# Substitutions in a minibinder against HisH

The target is the bacterial imidazole glycerol phosphate synthase subunit HisH.

Target sequence: MANNPKIGIINHNFANLHSVKKALDYLNCPNKIINNPNDITKEIDGVILPGVGAFDAAIDSLQKSKFIDPIKYIVSAGTPILGVCLGMQLLFTNSEEGELKGLDLIKGNVTEIIKKDKDMKIPHMGWNSIKIKSNSILFTNIKVEEYFYFVHGYKCEPKDKSIITSSVTYGDEICSSIEYENIFATQFHPEKSGEIGLEIYKNFISRVSTK

Starting binder sequence: NKIIDELENMDPDKTTFKSLKDFLKKYGLPYLIDLHDRYVKRHGNIFSEKDNIEILIDIFIDVLRQ

Here is the predicted structure of the unmutated complex.
């Protein structure tokens, strides 16, 4: 990368950090696992908010670790953020999975995936193809019908549908990614999606590098 | 969970795609065997075998915890 940007990976104890760090290391992207919110400093050019597990447990962990206000501050200051899987859901106002308020960086709700027939499994698990909307930064040089790894029982419903950059069919049409100003998110795990997943991280790194 | 504990204790440097698949067969985990085969076919040559094994173990643990 021409500017060699440094990306912070937020550790809130409800995230699989190893695979994300491995993907960034493979791309030769300087990165740091951020265990303390005070380490979210000016030297961090972008952040990744990963996540697995329960919505309320992750929000509670972020609150107890004092991450909420620093995350909101850097996002308001223009620092790019990428939410991954549960990390995408945490960006939203509320979730049917839990009772705690989300980060409310993206207006909207997280709702349960509705089983449409007897053969449909919840959670949605496995590699599935997505429909890419135009003008997506994350999907630069990525063609339609590429496969990404999904593992989730809840889906994001942005209030502003124009920020949706991709969708996946699983029963209903499900929002699989968003882009709004410096806020990016994917419901799928790019770090578990092979070469095409690495392209998602490469495109986010490229976005972080534009100054 | 015994299966999760065994997966967490696997040494990626000493585990192969074959030995990991044999482990899944030993425990009768056909859904995980399918995920293993699909991963190896689509992505198995992108990273080293060690790195692929680490990713597969993470995937299997994610599934088993659902």
């Amino acid at each position: 990368m021409a500017n060699n940007p440094k990306i912070g990976i937020i550790n809130h104890n409800f995230a699989n950090l190893h695979s994300v760090k491995k993907a960034l290391d493979y791309l030769n992207c300087p990165n740091k696992i951020i265990n303390n919110p005070n380490d979210i400093t000016k030297e961090i050019d972008g952040v990744i908010l990963p996540g697995v597990g329960a919505f309320d447990a992750a929000i509670d962990s972020l609150q107890k670790s004092k991450f909420i206000d620093p995350i909101k501050y850097i996002v308001s200051a223009g620092t790019p953020i990428l939410g991954v899987c549960l990390g995408m859901q945490l960006l939203f106002t509320n979730s049917e999975e839990g009772e705690l308020k989300g980060l409310d960086l993206i207006k909207g709700n997280v709702t349960e995936i509705i089983k449409k027939d007897k053969d449909m499994k919840i959670p949605h698990m496995g590699w599935n193809s997505i429909k890419i909307k135009s003008n997506s930064i994350l999907f630069t040089n990525i063609k339609v019908e590429e496969y990404f790894y999904f593992v989730h029982g809840y889906k994001c419903e942005p209030k502003d549908k124009s920020i949706i950059t991709s969708s996946v069919t699983y029963g209903d049409e499900i929002c699989s990614s968003i882009e709004y100003e410096n806020i990016f998110a994917t419901q799928f795990h790019p770090e578990k999606s092979g070469e095409i997943g690495l392209e998602i991280y490469k495109n986010f790194i490229s976005r972080v590098s534009t100054k | 969970n015994k299966i999760i504990d065994e997966l967490e204790n696997m040494d990626p440097d000493k585990t192969t795609f074959k030995s990991l698949k044999d482990f899944l067969k030993k425990y009768g985990l056909p859904y995980l065997i399918d995920l293993h085969d699909r991963y190896v076919k689509r992505h198995g040559n992108i990273f080293s075998e060690k790195d692929n094994i680490e990713i597969l173990i993470d995937i299997f643990i994610d599934v088993l915890r659902q």

All structures and binding effects described here are computed, and none comes from a measurement at the bench.

## V63Y

The first template, meaning the best design so far, is the starting binder, whose V63 in helix 4 rests against target M125. V63Y is predicted to be neutral for binding. The tyrosine meets the same methionine, and binder H43 gains a hydrogen bond to target W127. There seems to be room for a ring but little reward for it.

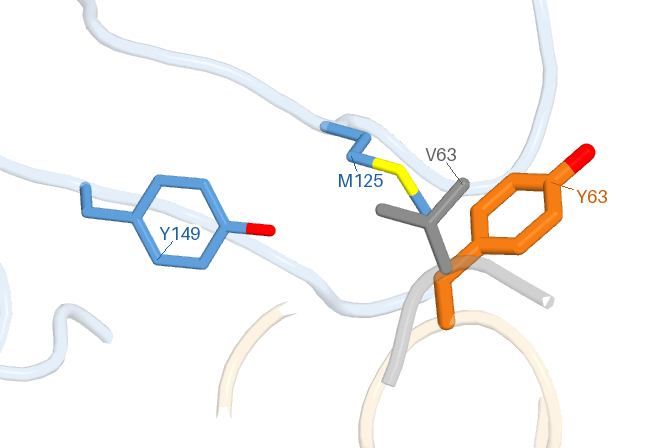
V63Y beside target M125 and Y149, with the old side chain gray, the new one orange and target residues blue. Each close-up shows one of several predicted models, with close polar atoms joined by dashes; the text goes by what most predictions agree on, which may be fewer bonds.

## E54G

Binder E54, in helix 4, hydrogen-bonds to target H18 and lies against target K22 in a salt bridge. The binder bearing E54G performs like the template in the predictions. Glycine makes no lasting contact, so the glutamate's interactions probably add little net stability.

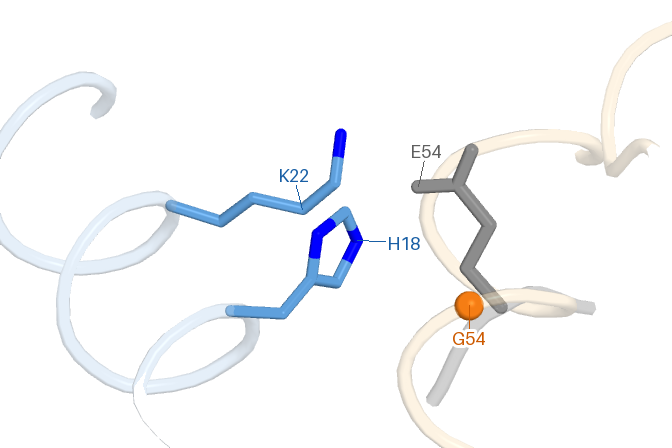
E54G with target H18 and K22.

## Y31W

In helix 3, binder Y31 leans on target M125. The Y31W mutant is expected to bind about equally well. Its placement on the target is uncertain, so we cannot say what the indole touches.

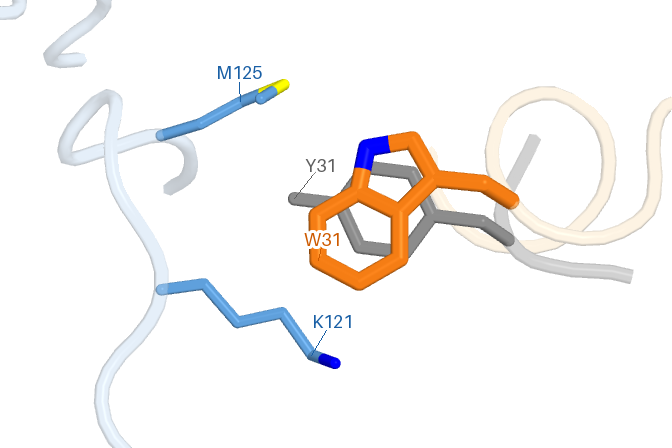
Y31W with target K121 and M125.

## E54K

This substitution reverses the charge on the binder glutamate that contacts target H18 and K22. With the template as the baseline, E54K leaves predicted affinity about level. There is no reliable geometry to inspect, but the tolerance again suggests a dispensable salt bridge.

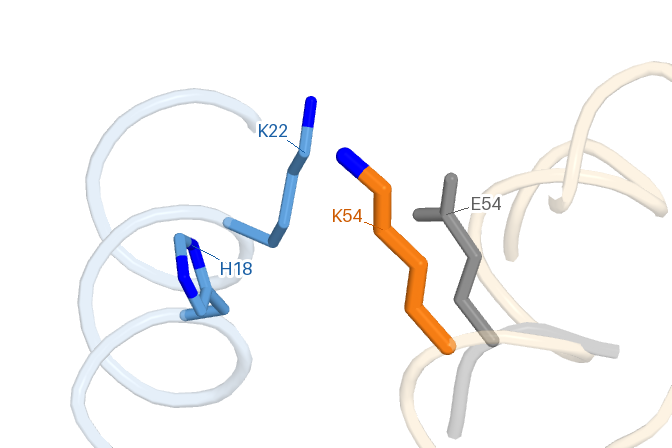
E54K with target H18 and K22.

## I46E

Binder I46, in the loop between helices 3 and 4, sits against target G194 and E195. Per the model, I46E probably enhances recognition of the target, and by a large margin. The glutamate hydrogen-bonds to the backbone of target E195, which apparently outweighs the repulsion between the neighboring acids.

Helix 3 also engages more fully: binder L35 reaches target M125, binder R42 meets target W127, and binder H43 hydrogen-bonds to that tryptophan. Binder D51 and Q66 lose their packing against target K22 and P123, respectively. This mutant becomes the template.

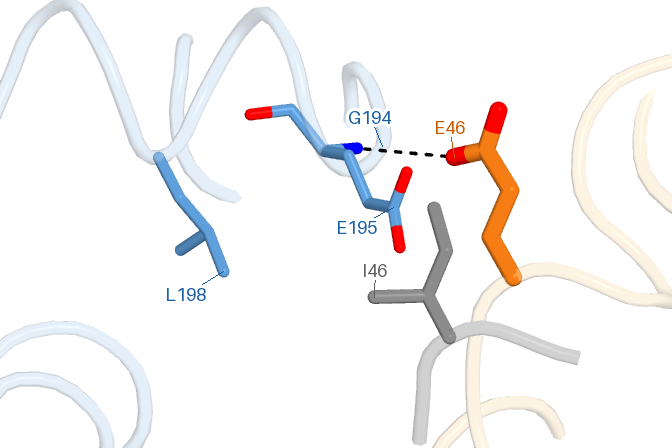
I46E with target G194, E195 and L198.

## Y31F

Y31F removes the hydroxyl from the binder tyrosine that lies on target M125. The substitution is computed to be neutral for binding. Phenylalanine keeps the methionine contact, suggesting that the hydroxyl is unnecessary. Binder L35 and H43 lose packing against target W127, as does binder Q66 against target V151, at no evident cost.

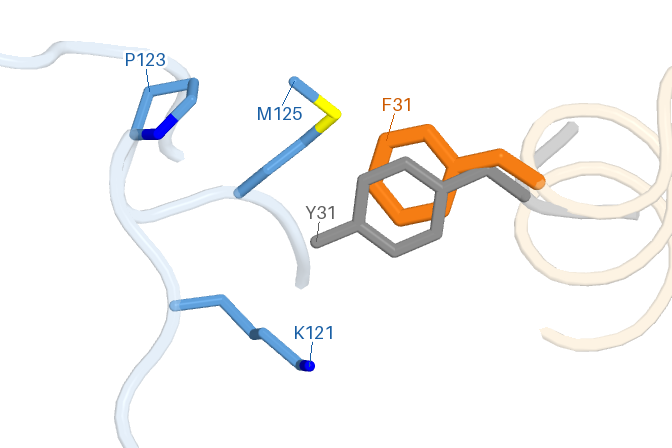
Y31F with target K121, P123 and M125.

## F47K

The binder's loop residue F47 nestles against target G194, E195 and L198. In the predictions, the binder bearing F47K falls far short of the template. No dependable bound arrangement emerges, but a flexible, charged side chain is presumably a poor replacement for a ring that covers a leucine.

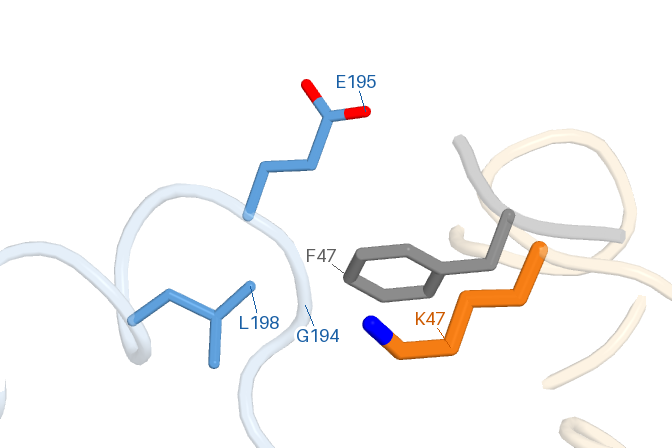
F47K with target G194, E195 and L198.

## K50Q

Binder K50, in helix 4, holds its positive charge near that of target K22. The K50Q mutant is predicted to bind about as well as the template. Glutamine finds no stable partner, and the repulsion it removes may have been weak, as is common between solvated lysines.

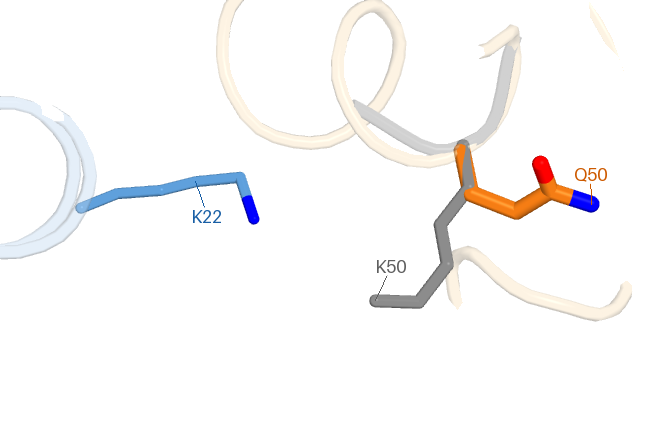
K50Q with target K22.

## D62W

Binder D62, in helix 4, forms a salt bridge with target K192, hydrogen-bonds to target N16 and touches target V52. Relative to the template, D62W sharply lowers computed affinity. The mutant cannot be placed with confidence. Tryptophan cannot supply the ion pair and may also be too bulky, and this one substitution does not separate the two explanations.

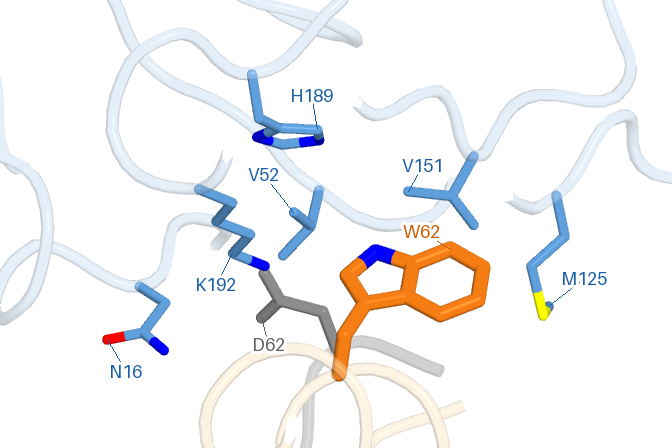
D62W with target N16, V52, M125, V151, H189 and K192.

## E46H

Histidine now replaces binder E46, the loop residue that lies against target E195 and hydrogen-bonds to its backbone. The model indicates that E46H probably impairs recognition severely. The new contacts are uncertain, but relieving the charge repulsion seems insufficient to make up for losing the carboxylate as an acceptor.

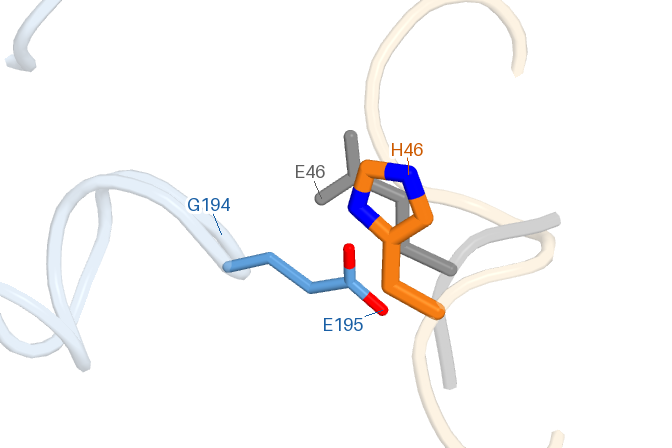
E46H with target G194 and E195.

## V63T

Threonine keeps the branched shape of binder V63 while bringing a hydroxyl to its contact with target M125. V63T comes out neutral for predicted binding. The threonine only grazes target M125 and Y149. Taken with the tyrosine result, this suggests that close packing here contributes little.

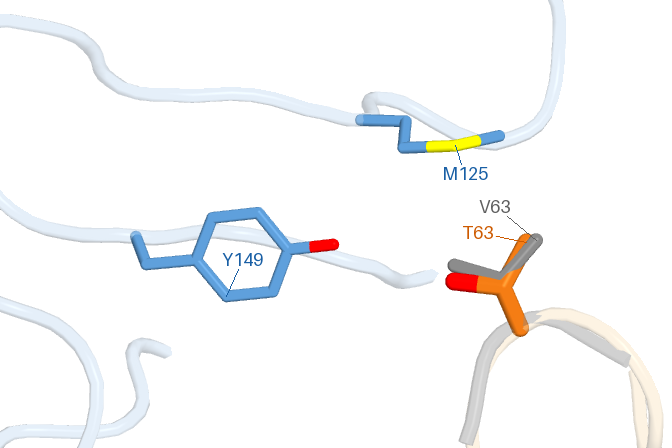
V63T with target M125 and Y149.

## E54S

In the current template, binder E54 forms a salt bridge with target K22. The binder bearing E54S matches the template in the calculations. Serine hydrogen-bonds to target H18 instead, while packing lapses between binder H43 and target W127 and between binder D58 and target H18. As with glycine and lysine, the charge appears to matter little.

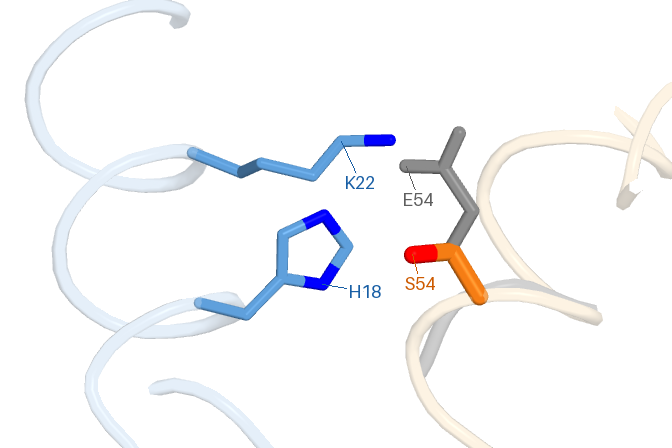
E54S with target H18 and K22.

## I61L

Binder I61, in helix 4, just brushes target N16. The I61L mutant should bind about equally well, according to the model. Leucine makes the same glancing contact, so moving the branch point probably changes little that the target can sense.

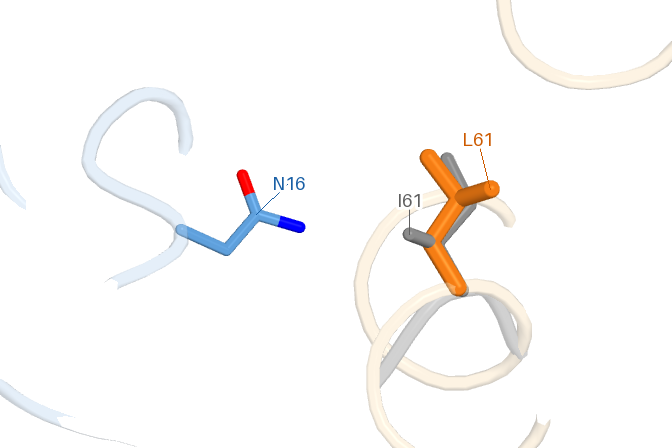
I61L with target N16.

## Q66L

The binder's C-terminal residue, Q66, lies just beyond helix 4 against target V151. Compared with the template, Q66L raises predicted affinity. Leucine settles on target V52 instead, and binder D58 gains a hydrogen bond to target H18. A nonpolar side chain plausibly suits these valines better than an amide does. Q66L joins I46E in the template.

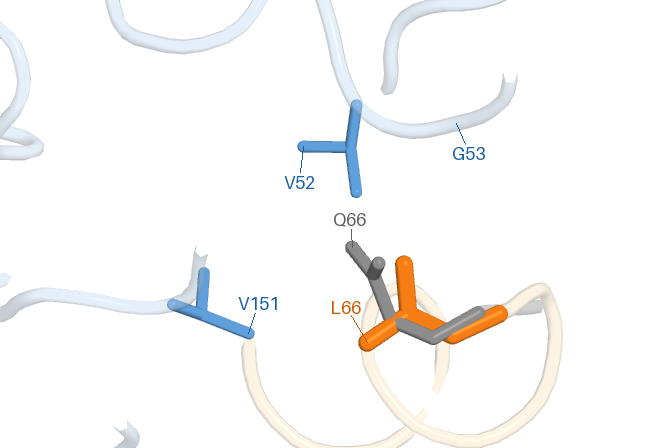
Q66L with target V52, G53 and V151.

## E46R

E46R puts a positive charge where the binder's glutamate contacts target E195 and bonds to its backbone. By the model's account, it probably weakens recognition a great deal. Arginine does form a salt bridge with target E195, but the backbone hydrogen bond disappears. Binder F47 also loses contact with that residue, and binder D58 loses its bond to target H18 and its packing on target S19. The backbone interaction seems worth more than complementary charge.

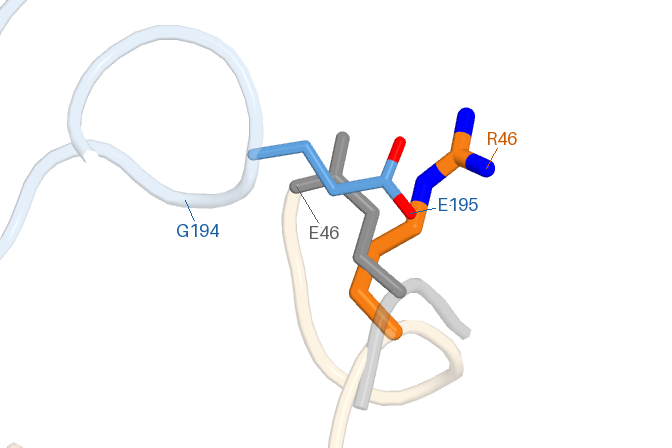
E46R with target G194 and E195.

## E46K

Lysine is the next replacement for binder E46, the backbone partner of target E195. E46K is predicted to be strongly unfavorable for binding. It touches target E195 with neither a backbone bond nor a salt bridge. Binder H43 also stops packing against target S193, and binder D58 releases target H18. Isoleucine, histidine, arginine and lysine all trail glutamate, which fits a need for a strong hydrogen-bond acceptor.

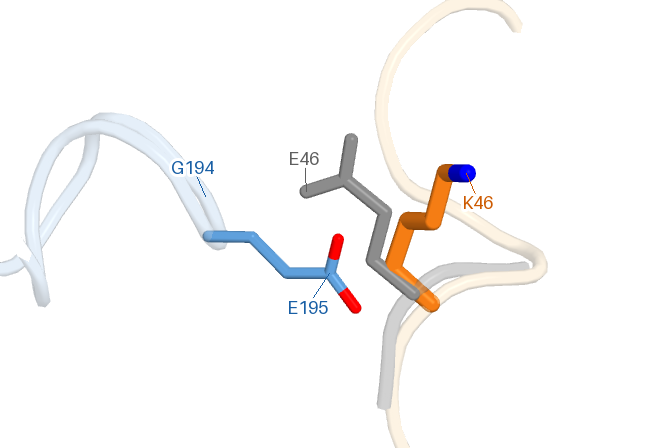
E46K with target G194 and E195.

## I59S

Binder I59, in helix 4, fits among target W127, Y149 and K192. The binder bearing I59S is computed to underperform the template by a wide margin. Serine reaches only target Y149, probably leaving a hydrophobic space underfilled. Binder D58 also loses its bond to target H18 and its packing on target S19. New contacts from binder E54 to target H18, and from binder L66 to target P123 and V151, do not compensate.

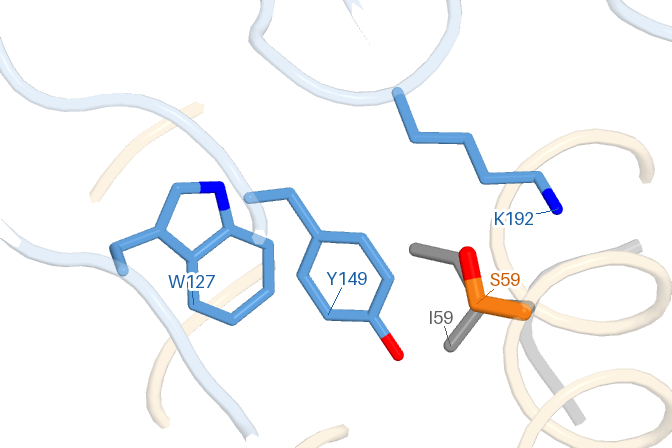
I59S with target W127, Y149 and K192.

## R38Q

Binder R38, in helix 3, lies against target W127. The R38Q mutant is predicted to bind better. Glutamine keeps the tryptophan contact, while binder D58 gives up its bond to target H18 and its packing on target S19, so the contacts do not explain the gain. The same D58 losses accompany E46R and I59S, which cautions against blaming them for those results. R38Q is carried forward.

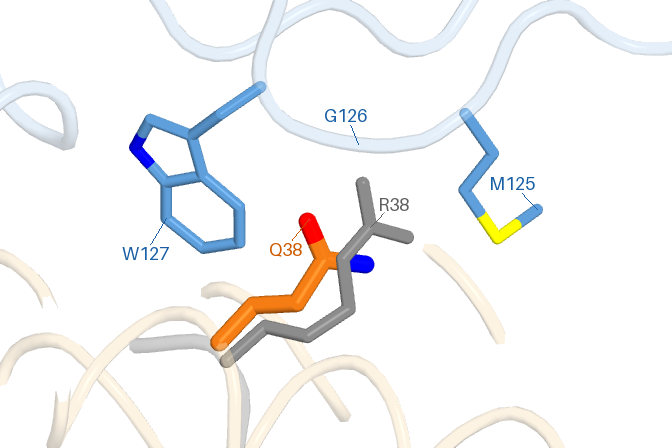
R38Q with target M125, G126 and W127.

## R38Q+I46E+Q66L

The best design overall carries R38Q+I46E+Q66L. It is predicted to bind far better than the starting binder, and its interface is modelled with confidence.

Final binder sequence: NKIIDELENMDPDKTTFKSLKDFLKKYGLPYLIDLHDQYVKRHGNEFSEKDNIEILIDIFIDVLRL

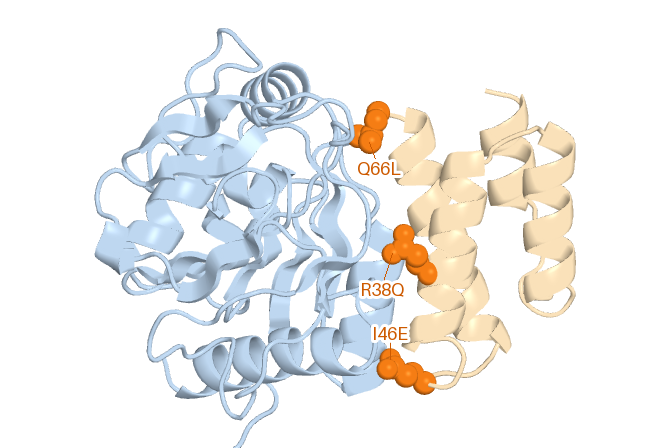
The final complex, with the target pale blue, the binder pale orange and the side chains that differ from the start as orange spheres.

## What HisH wants from a binder

The predictions favor an interface built on binder positions 46, 47, 59 and 62. In the loop, they call for glutamate at 46 to engage the backbone of target E195, and a hydrophobic ring at 47 against target Y26 and L198. In helix 4, they favor a substantial aliphatic side chain at 59, among target W127, Y149 and K192, and a small acid at 62 to pair with that lysine. Positions 47, 59 and 62 are each tested with only one drastic substitution, so gentler replacements remain open.

Leucine at binder position 66, beside target V52, and glutamine at 38, against target W127, each improve predicted binding further. Binder positions 31, 50, 54, 61 and 63 accept the substitutions tried without a clear gain or loss.

The predictions disfavor lysine at binder position 47, a small polar residue at 59 and a bulky aromatic at 62. They also argue against answering target E195 with a positive charge at binder position 46, where the target's backbone appears to be a better partner than its side chain.